A tryptophan, set in a strand among nonpolar side chains, was the most distinctive residue of this site on the bacterial ribonuclease P protein component. The binder was a 64-residue miniprotein with two helices. Every structure and every effect on binding came from a prediction model, so each was presumably a fair guess, but none was measured.

Target: MLPTENRLAKVRDFTLVMTHGIWINGQNITIKVLDLVKNKSYFPKKENTEIFAKQLKIAFTVGLKVSKSAVVRNRIKRQMREVIRLLLKNKRIPSGYFILFVARPSVVGADYAAIQHEVENLLKRAKLLS

Starting binder: QEEELSPREKAELMMDAFAAFVEEILAEMEEEEGISEEEREEFIEEIEELARKMAKMIERMMNQ

Predicted structure:
Amino acid sequence: MLPTENRLAKVRDFTLVMTHGIWINGQNITIKVLDLVKNKSYFPKKENTEIFAKQLKIAFTVGLKVSKSAVVRNRIKRQMREVIRLLLKNKRIPSGYFILFVARPSVVGADYAAIQHEVENLLKRAKLLS
Amino acid sequence: QEEELSPREKAELMMDAFAAFVEEILAEMEEEEGISEEEREEFIEEIEELARKMAKMIERMMNQ
């Protein structure tokens, strides 16, 4: 359960990440990262540019190609979310980004420790982990 | 590290992520009592627009 301000839940915001984000790929997890400061030209016109660019919003998707079991998909989503929740609590991730975590089918074989290490490694590669 | 995924792999991840996102939001809307018909229609319109944008982007990626 991420803080409400850190949840990427609006279709508009998901659209921005999907259309303008950059892929960073891991073995079991891929992320799409949108640097808000670099992409101010795409902001919704009604938004204050300075305030919008300071947001940090994160989403986690685990699709049917990973598992047809809702129990399995929810477990993986919860594991990725818990890693991020702790990093946010410890102020380890900077503001100014929309981040989408996308599970790859191979993630079904990963335990929590493997998921944690890969999430942290992806963030390090994106220069988003302090 | 973007070059580790083929255009087809990226397209598949995008489609899977899109479907999973839509499913999540629809489930949340069903749990929230009081969602107006206007709010539901707005969500559908936003999803349709996103689908069109993604279709164009996927087409470009798969034709590489």

At the start, binder Lys10, Leu13 and Met14 surrounded that tryptophan, the target's Trp23. Further along the first helix, binder Ala17 lay against target Thr61 and Val102, and binder Phe21 against target Ala9, Val11 and Phe14. The second helix covered the target from Val11 to Thr19. All replacements were in the binder, and each round was built on the running best and compared with it.

In round 1, Leu5Gln + Leu13Val + Leu50Lys was predicted to bind far worse. Gln5, in the opening loop, only grazed target Asn25. The shorter Val13 kept target Trp23 but no longer reached Thr30 or Val102, and Lys50 left the target's Phe14 and Thr15 for Val11. A new salt bridge from binder Asp16 to target Lys65 apparently could not offset the lost nonpolar contact.

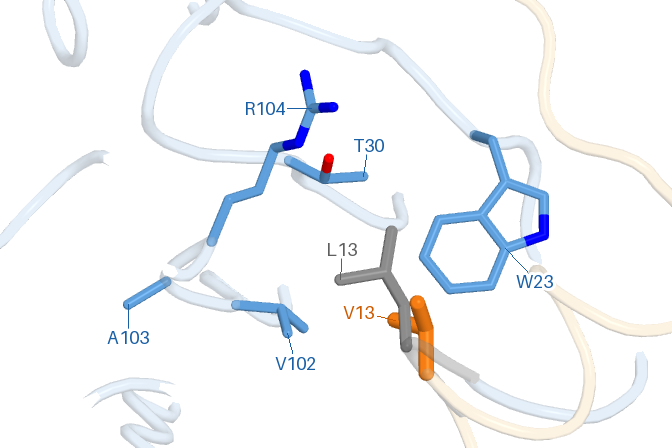
Leu13Val near target Trp23, Thr30 and Val102, with the old side chain gray, the new one orange and target residues blue. Each close-up shows one of several predicted models, with close polar atoms joined by dashes; a bond that most other predictions lack is treated as absent in the text.

Round 2 tried Phe21Leu + Glu24Pro + Glu46Gln, which was expected to be a much weaker binder. The model could not place it reliably, so its contacts were unknown. It had given up the ring at position 21 and Glu24's salt bridge to target Lys77, and a proline in mid-helix may also have disturbed the fold.

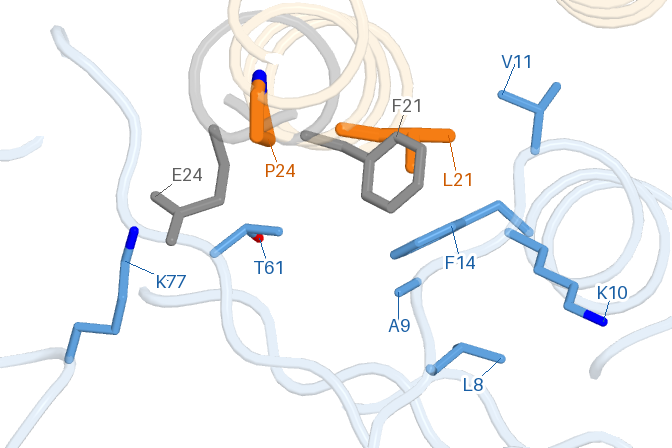
Phe21Leu and Glu24Pro with target Ala9, Val11, Phe14 and Lys77.

Glu9Arg + Lys10Arg + Glu24Val + Leu50Val, in round 3, was predicted to bind much worse. No dependable complex emerged. Plausible costs included removing the acid opposite target Lys77, putting a positive charge near target Arg104, and shortening the side chain that had covered target Phe14 and Thr15.

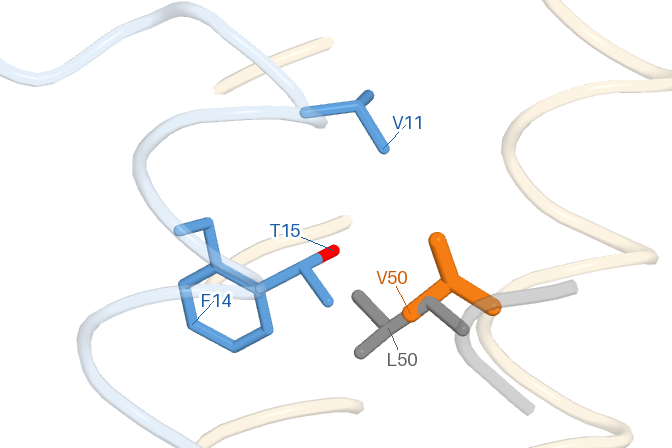
Leu50Val beside target Val11, Phe14 and Thr15.

For Gln1Asn + Ile25Leu in round 4, predicted binding was about unchanged. Asn1 had no consistent partner, and Leu25 only brushed target Ala9, where isoleucine had rested more fully. Binder Met57 gained target Met18, while binder Ile47 lost target Val11. The shifts seemed to balance, and the starting design remained the running best.

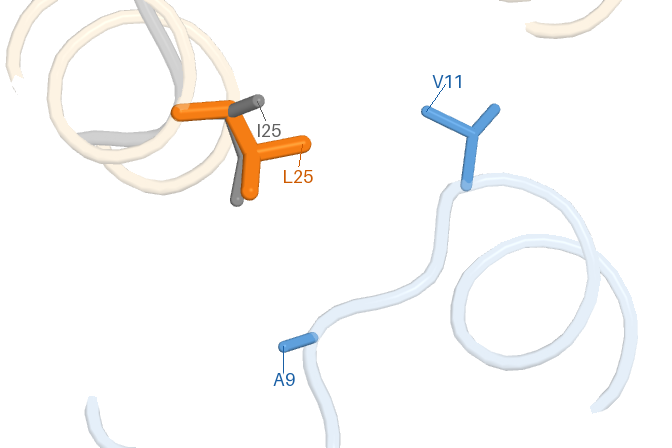
Ile25Leu next to target Ala9 and Val11.

Round 5 combined Glu2Asp + Glu4Asp + Leu5Arg and gave what was expected to be a far weaker binder. Both aspartates had little to do with the target. Arg5 lay against target Asn25 and hydrogen-bonded to it, but also came close to target Arg104. Repulsion between those like charges may have outweighed the new bond.

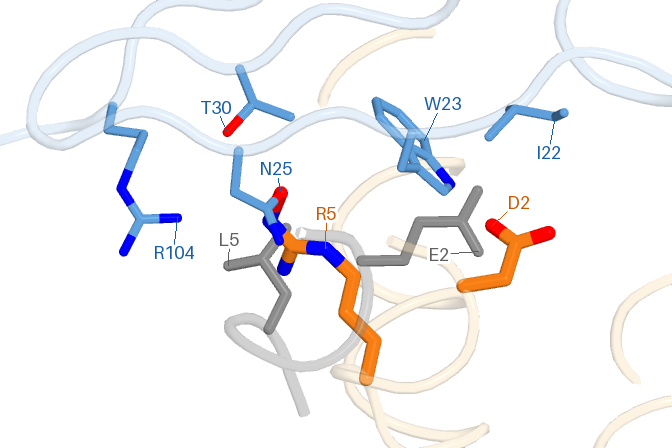
Leu5Arg and Glu2Asp near target Trp23, Asn25 and Arg104.

Met14Trp + Phe21Glu, in round 6, was predicted to bind far worse. Its position on the target was uncertain. Met14 had fitted against target Met18 and Trp23, where a bulky tryptophan might not, and glutamate offered a charge to the nonpolar patch that Phe21 had covered.

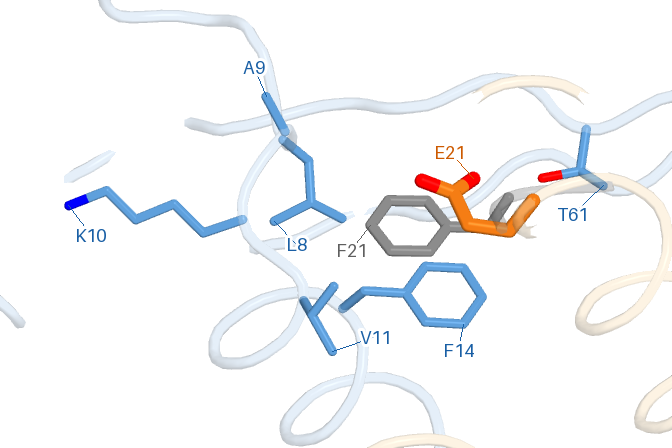
Phe21Glu with target Ala9, Val11 and Phe14.

A much weaker binder was also expected from round 7, Glu2Gly + Phe21Ala + Glu23Ala + Glu24Ala. The model found no convincing arrangement. Alanine could hardly fill the space of Phe21, and the acids facing target Arg73 and Lys77 were gone too, so the cause could not be narrowed down.

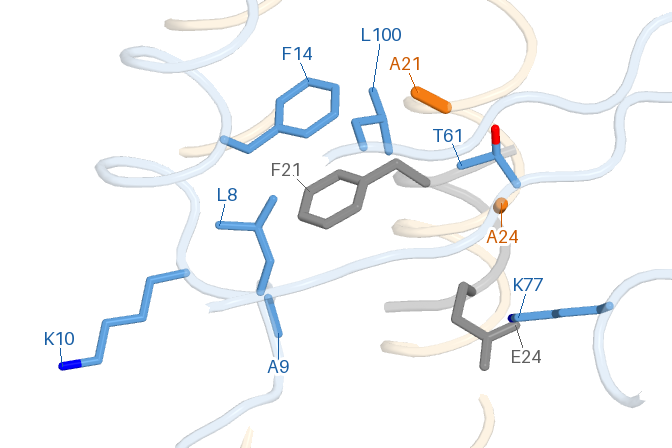
Phe21Ala and Glu24Ala with target Ala9, Phe14 and Lys77.

In round 8, Glu12Asp + Leu13Ile was predicted to bind about as well as the running best. Asp12 formed a salt bridge with target Lys65, which glutamate had only skimmed. Ile13 held target Trp23 and Val102 but lost Thr30, and binder Ala17 came away from target Thr61. Gain and loss may have cancelled, and neither replacement was kept.

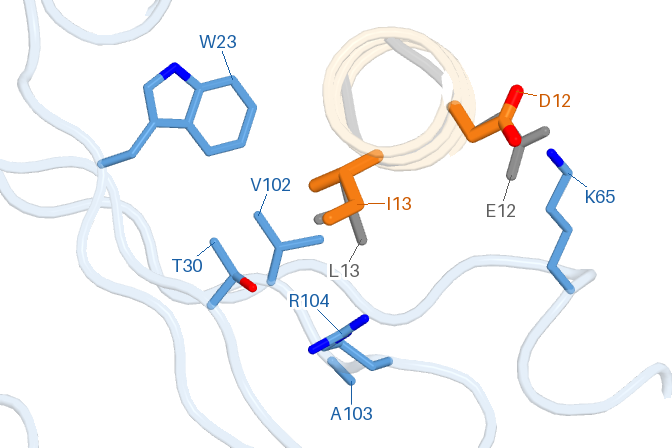
Leu13Ile and Glu12Asp with target Trp23, Thr30, Lys65 and Val102.

Round 9, Leu5Val + Phe21Ile, was predicted to bind much worse. There was no trustworthy complex to inspect. Both positions stayed hydrophobic but became smaller and branched near the backbone, which suggested that shape or reach mattered at one or both.

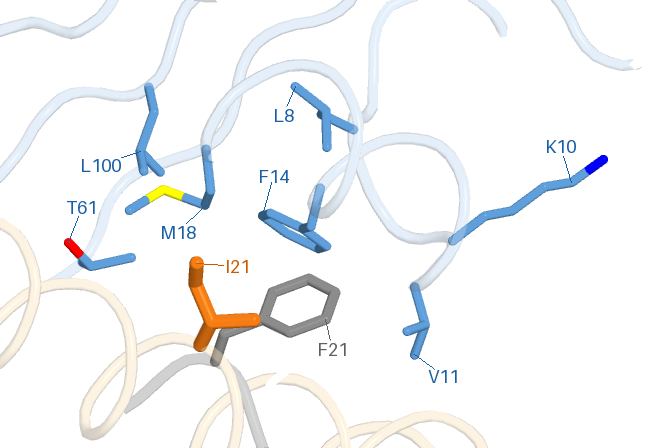
Phe21Ile among target Leu8, Val11 and Phe14.

Phe18Val + Leu50Ile was expected to be a weaker binder in round 10. Val18 made fuller contact with target Phe14 than the ring had, but Ile50 shifted from target Phe14 and Thr15 to Val11. Binder Ile47 lost target Val11, and binder Ala17 lost target Thr61. Leucine's shape may have suited position 50 better, though Phe18 could also have been supporting the binder's own core.

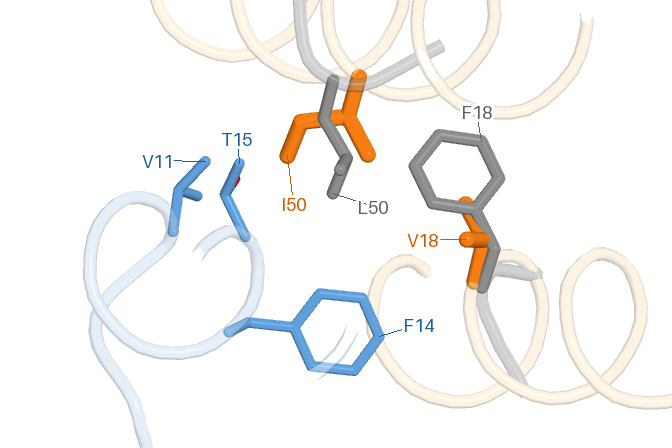
Leu50Ile and Phe18Val against target Val11, Phe14 and Thr15.

With Glu2Pro + Asp16Leu + Ala17Gln, the round 11 design was predicted to bind far worse. It could not be docked with any certainty. Ala17 had sat close against target Thr61 and Val102, probably leaving little room for glutamine, while Leu16 removed an acid beside target Lys65.

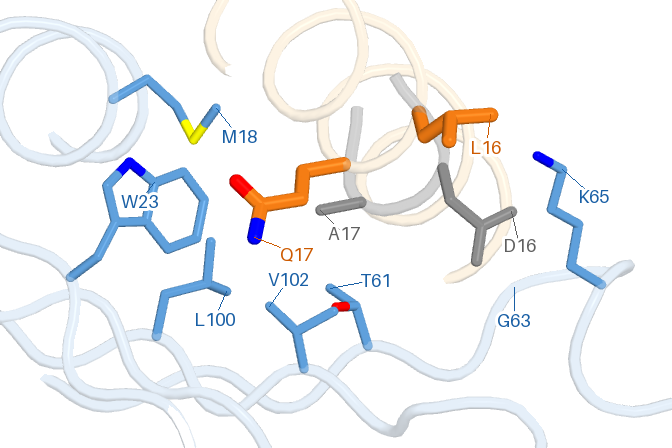
Ala17Gln and Asp16Leu with target Thr61, Gly63, Lys65 and Val102.

Round 12 paired Glu2Pro + Met54Leu, and the result was predicted to bind better. Pro2 settled against target Asn25 and Gly26, where glutamate had made only glancing contact with Asn25. Leu54 kept methionine's contact with target Met18. Both new side chains were less flexible and may have cost less to hold in place, but their shares could not be separated. This design became the running best, and it suggested that Pro2 alone had not caused the decline in round 11.

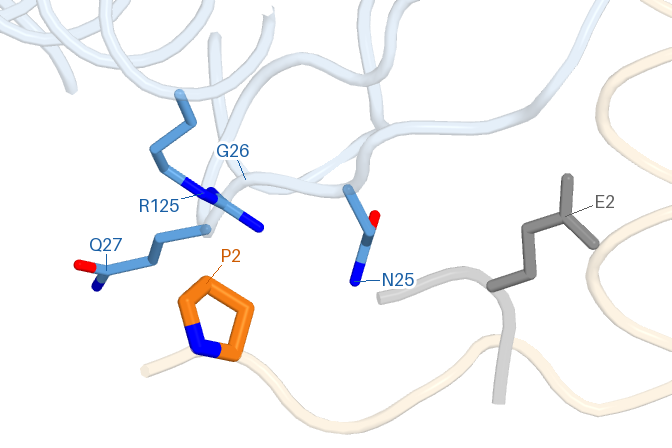
Glu2Pro by target Asn25, Gly26 and Gln27, with the old binder laid onto the new pose.

In round 13, Leu13Phe + Phe21Leu + Ile47Tyr + Leu54Ile was expected to be a far weaker binder. Phe13 extended its reach to target Lys32 and Leu100, but Leu21 lost target Ala9, and neither Tyr47 nor Ile54 stayed on the target. Binder Ala17 moved from target Thr61 and Val102 to Met18, and a salt bridge between binder Glu23 and target Arg73 broke. The wider contact at position 13 seemed to come with a poorer seating of both helices.

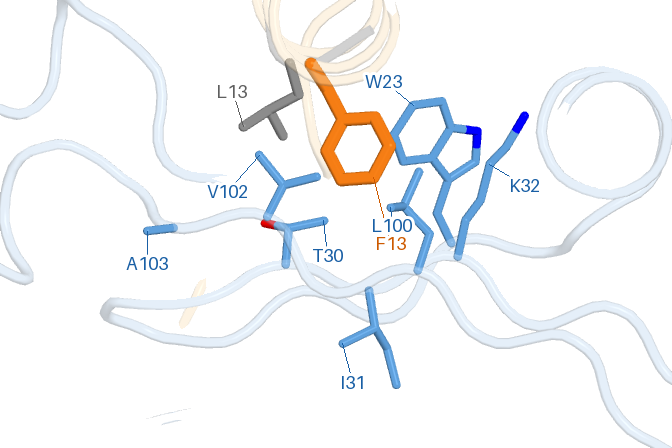
Leu13Phe with target Trp23, Thr30, Lys32, Leu100 and Val102.

Leu5Phe + Glu46Tyr, in round 14, was predicted to bind much worse. The model settled on no reliable placement. In the running best, Leu5 had lain against target Trp23 and Asn25, and Glu46 against target Val11. Either ring may have been too bulky, but there were no contacts to confirm it.

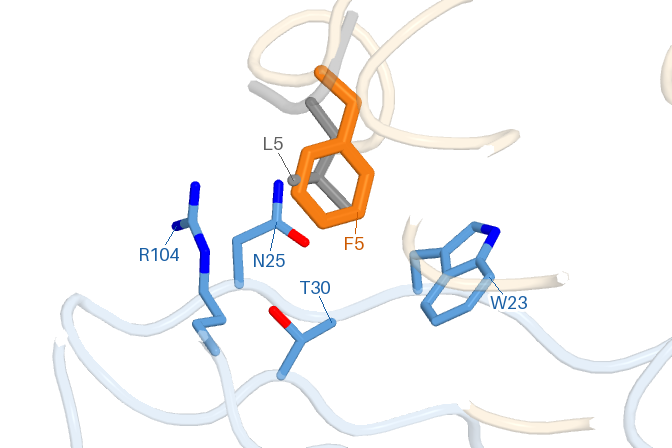
Leu5Phe near target Trp23, Asn25 and Arg104.

Round 15 introduced Phe18Ile + Leu54Tyr and was expected to yield a much weaker binder. The new contacts did not readily explain this: Ile18 met target Phe14 and Met18, and Tyr54 stayed on target Met18 while hydrogen-bonding to its backbone and to Thr19. Binder Lys53 and Met57 both lost target Thr19, however, so the larger tyrosine may have pushed that end of the helix away.

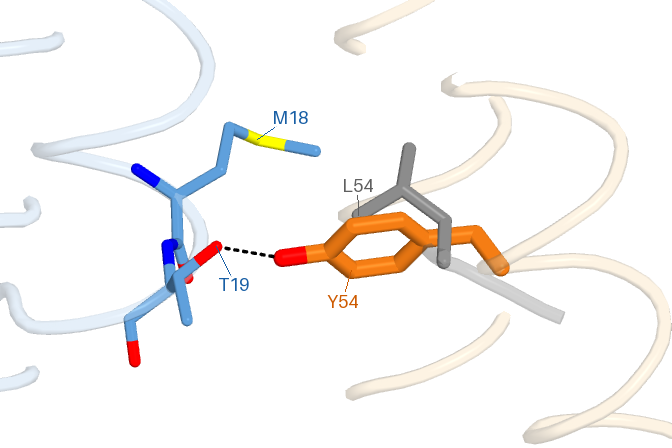
Leu54Tyr beside target Met18 and Thr19.

From Gln1His + Glu4Pro + Ala20Ser + Glu31Arg, in round 16, a stronger binder was expected. Positions 1, 4 and 31 had no lasting target contact before or after. Ser20 kept alanine's place against target Thr61 and added a hydrogen bond to the backbone of target Val62, while binder Asp16 gained contact with target Gly63. The small hydroxyl was the most visible explanation, though it was not tested alone. All four replacements entered the running best.

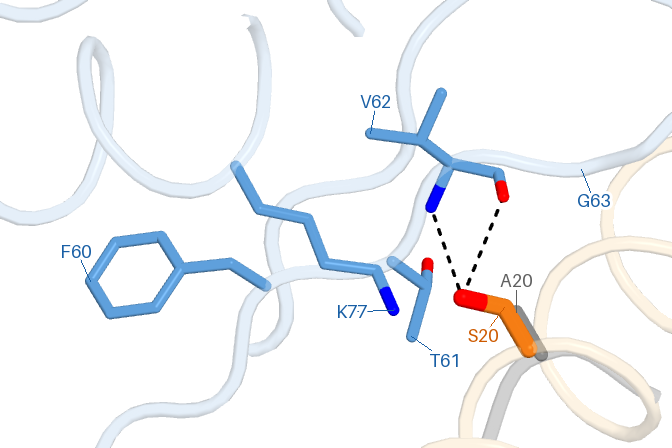
Ala20Ser with target Thr61, Val62 and Gly63.

In round 17, Lys10Glu + Leu13Tyr + Met14Glu + Ala17Glu was predicted to bind far worse. No credible complex was obtained. The replacements changed the helix residues around target Trp23 and aimed acids at a largely nonpolar surface including target Met18 and Val102, where shedding their water would probably have been costly.

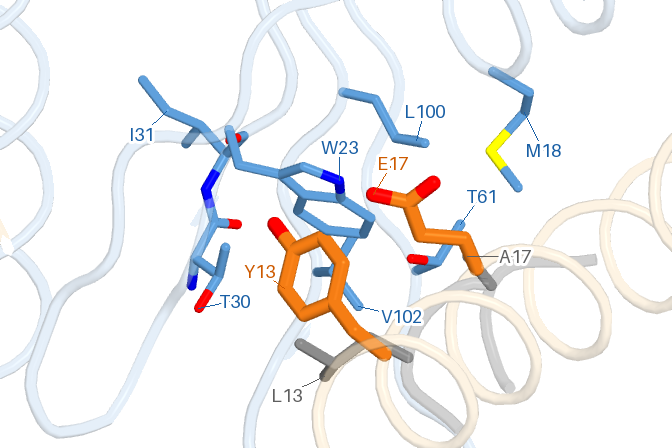
Leu13Tyr and Ala17Glu near target Trp23, Thr61 and Val102, with the variant laid onto the earlier design's pose.

Glu3Gly + Asp16Ala + Lys53Leu was predicted to bind better in round 18. Gly3 retained the hydrogen bond to target Asn25, which used the binder's backbone and needed no side chain. Ala16 only brushed target Gly63, giving up aspartate's contact with Lys65, and Leu53 took over lysine's place on target Thr19. The contacts showed no obvious gain. Alanine and leucine may have steadied the helices, and leucine removed a positive charge facing a basic protein. All three were carried forward.

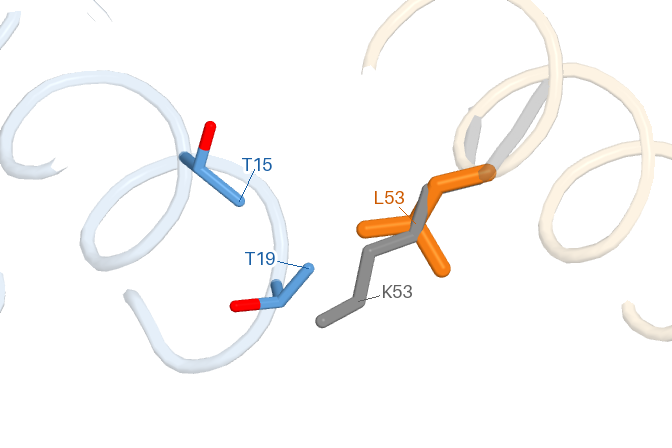
Lys53Leu next to target Thr15 and Thr19.

The round 18 design was the best overall, combining the replacements of rounds 12, 16 and 18. It was predicted to bind far better than the start, with a confidently modelled interface.

Final binder: HPGPLSPREKAELMMAAFASFVEEILAEMEREEGISEEEREEFIEEIEELARLLAKMIERMMNQ

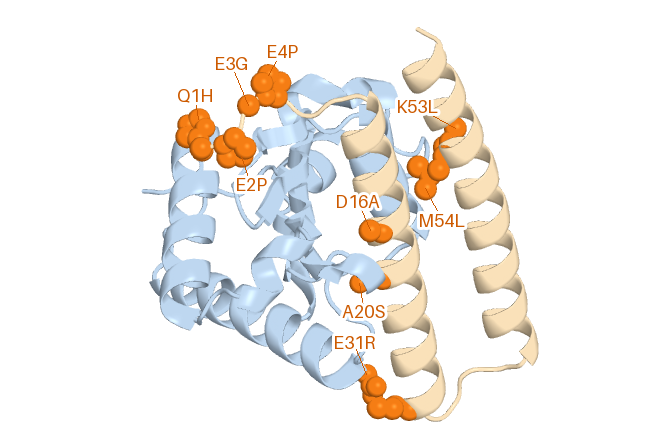
The whole final complex, with the target pale blue, the binder pale orange and side chains that differ from the start as orange spheres.

Since replacements always came in groups, preferences at single positions remained inferences. The predictions favored a nonpolar centre: binder Leu5, Leu13 and Met14 around target Trp23, a small Ala17 against target Thr61 and Val102, and the Phe21 ring over target Ala9, Val11 and Phe14. Every design that replaced Leu5 or Phe21 was predicted to bind far worse, whereas isoleucine appeared tolerable at position 13. On the second helix, they favored leucines at 50, 53 and 54, covering target Phe14, Thr15, Met18 and Thr19.

Around that centre, the favored design laid Pro2 and the Gly3 backbone along target Asn25 and offered a small hydrogen-bond donor, Ser20, to the backbone of target Val62. Binder Glu9, Glu12 and Glu23 paired with target Arg104, Lys65 and Arg73, respectively, and binder Glu24 with target Lys77 and Arg81. The predictions argued against charges in the nonpolar centre, positive residues near target Arg104, larger side chains at position 17 and aromatic bulk at 54, even when a replacement brought new hydrogen bonds.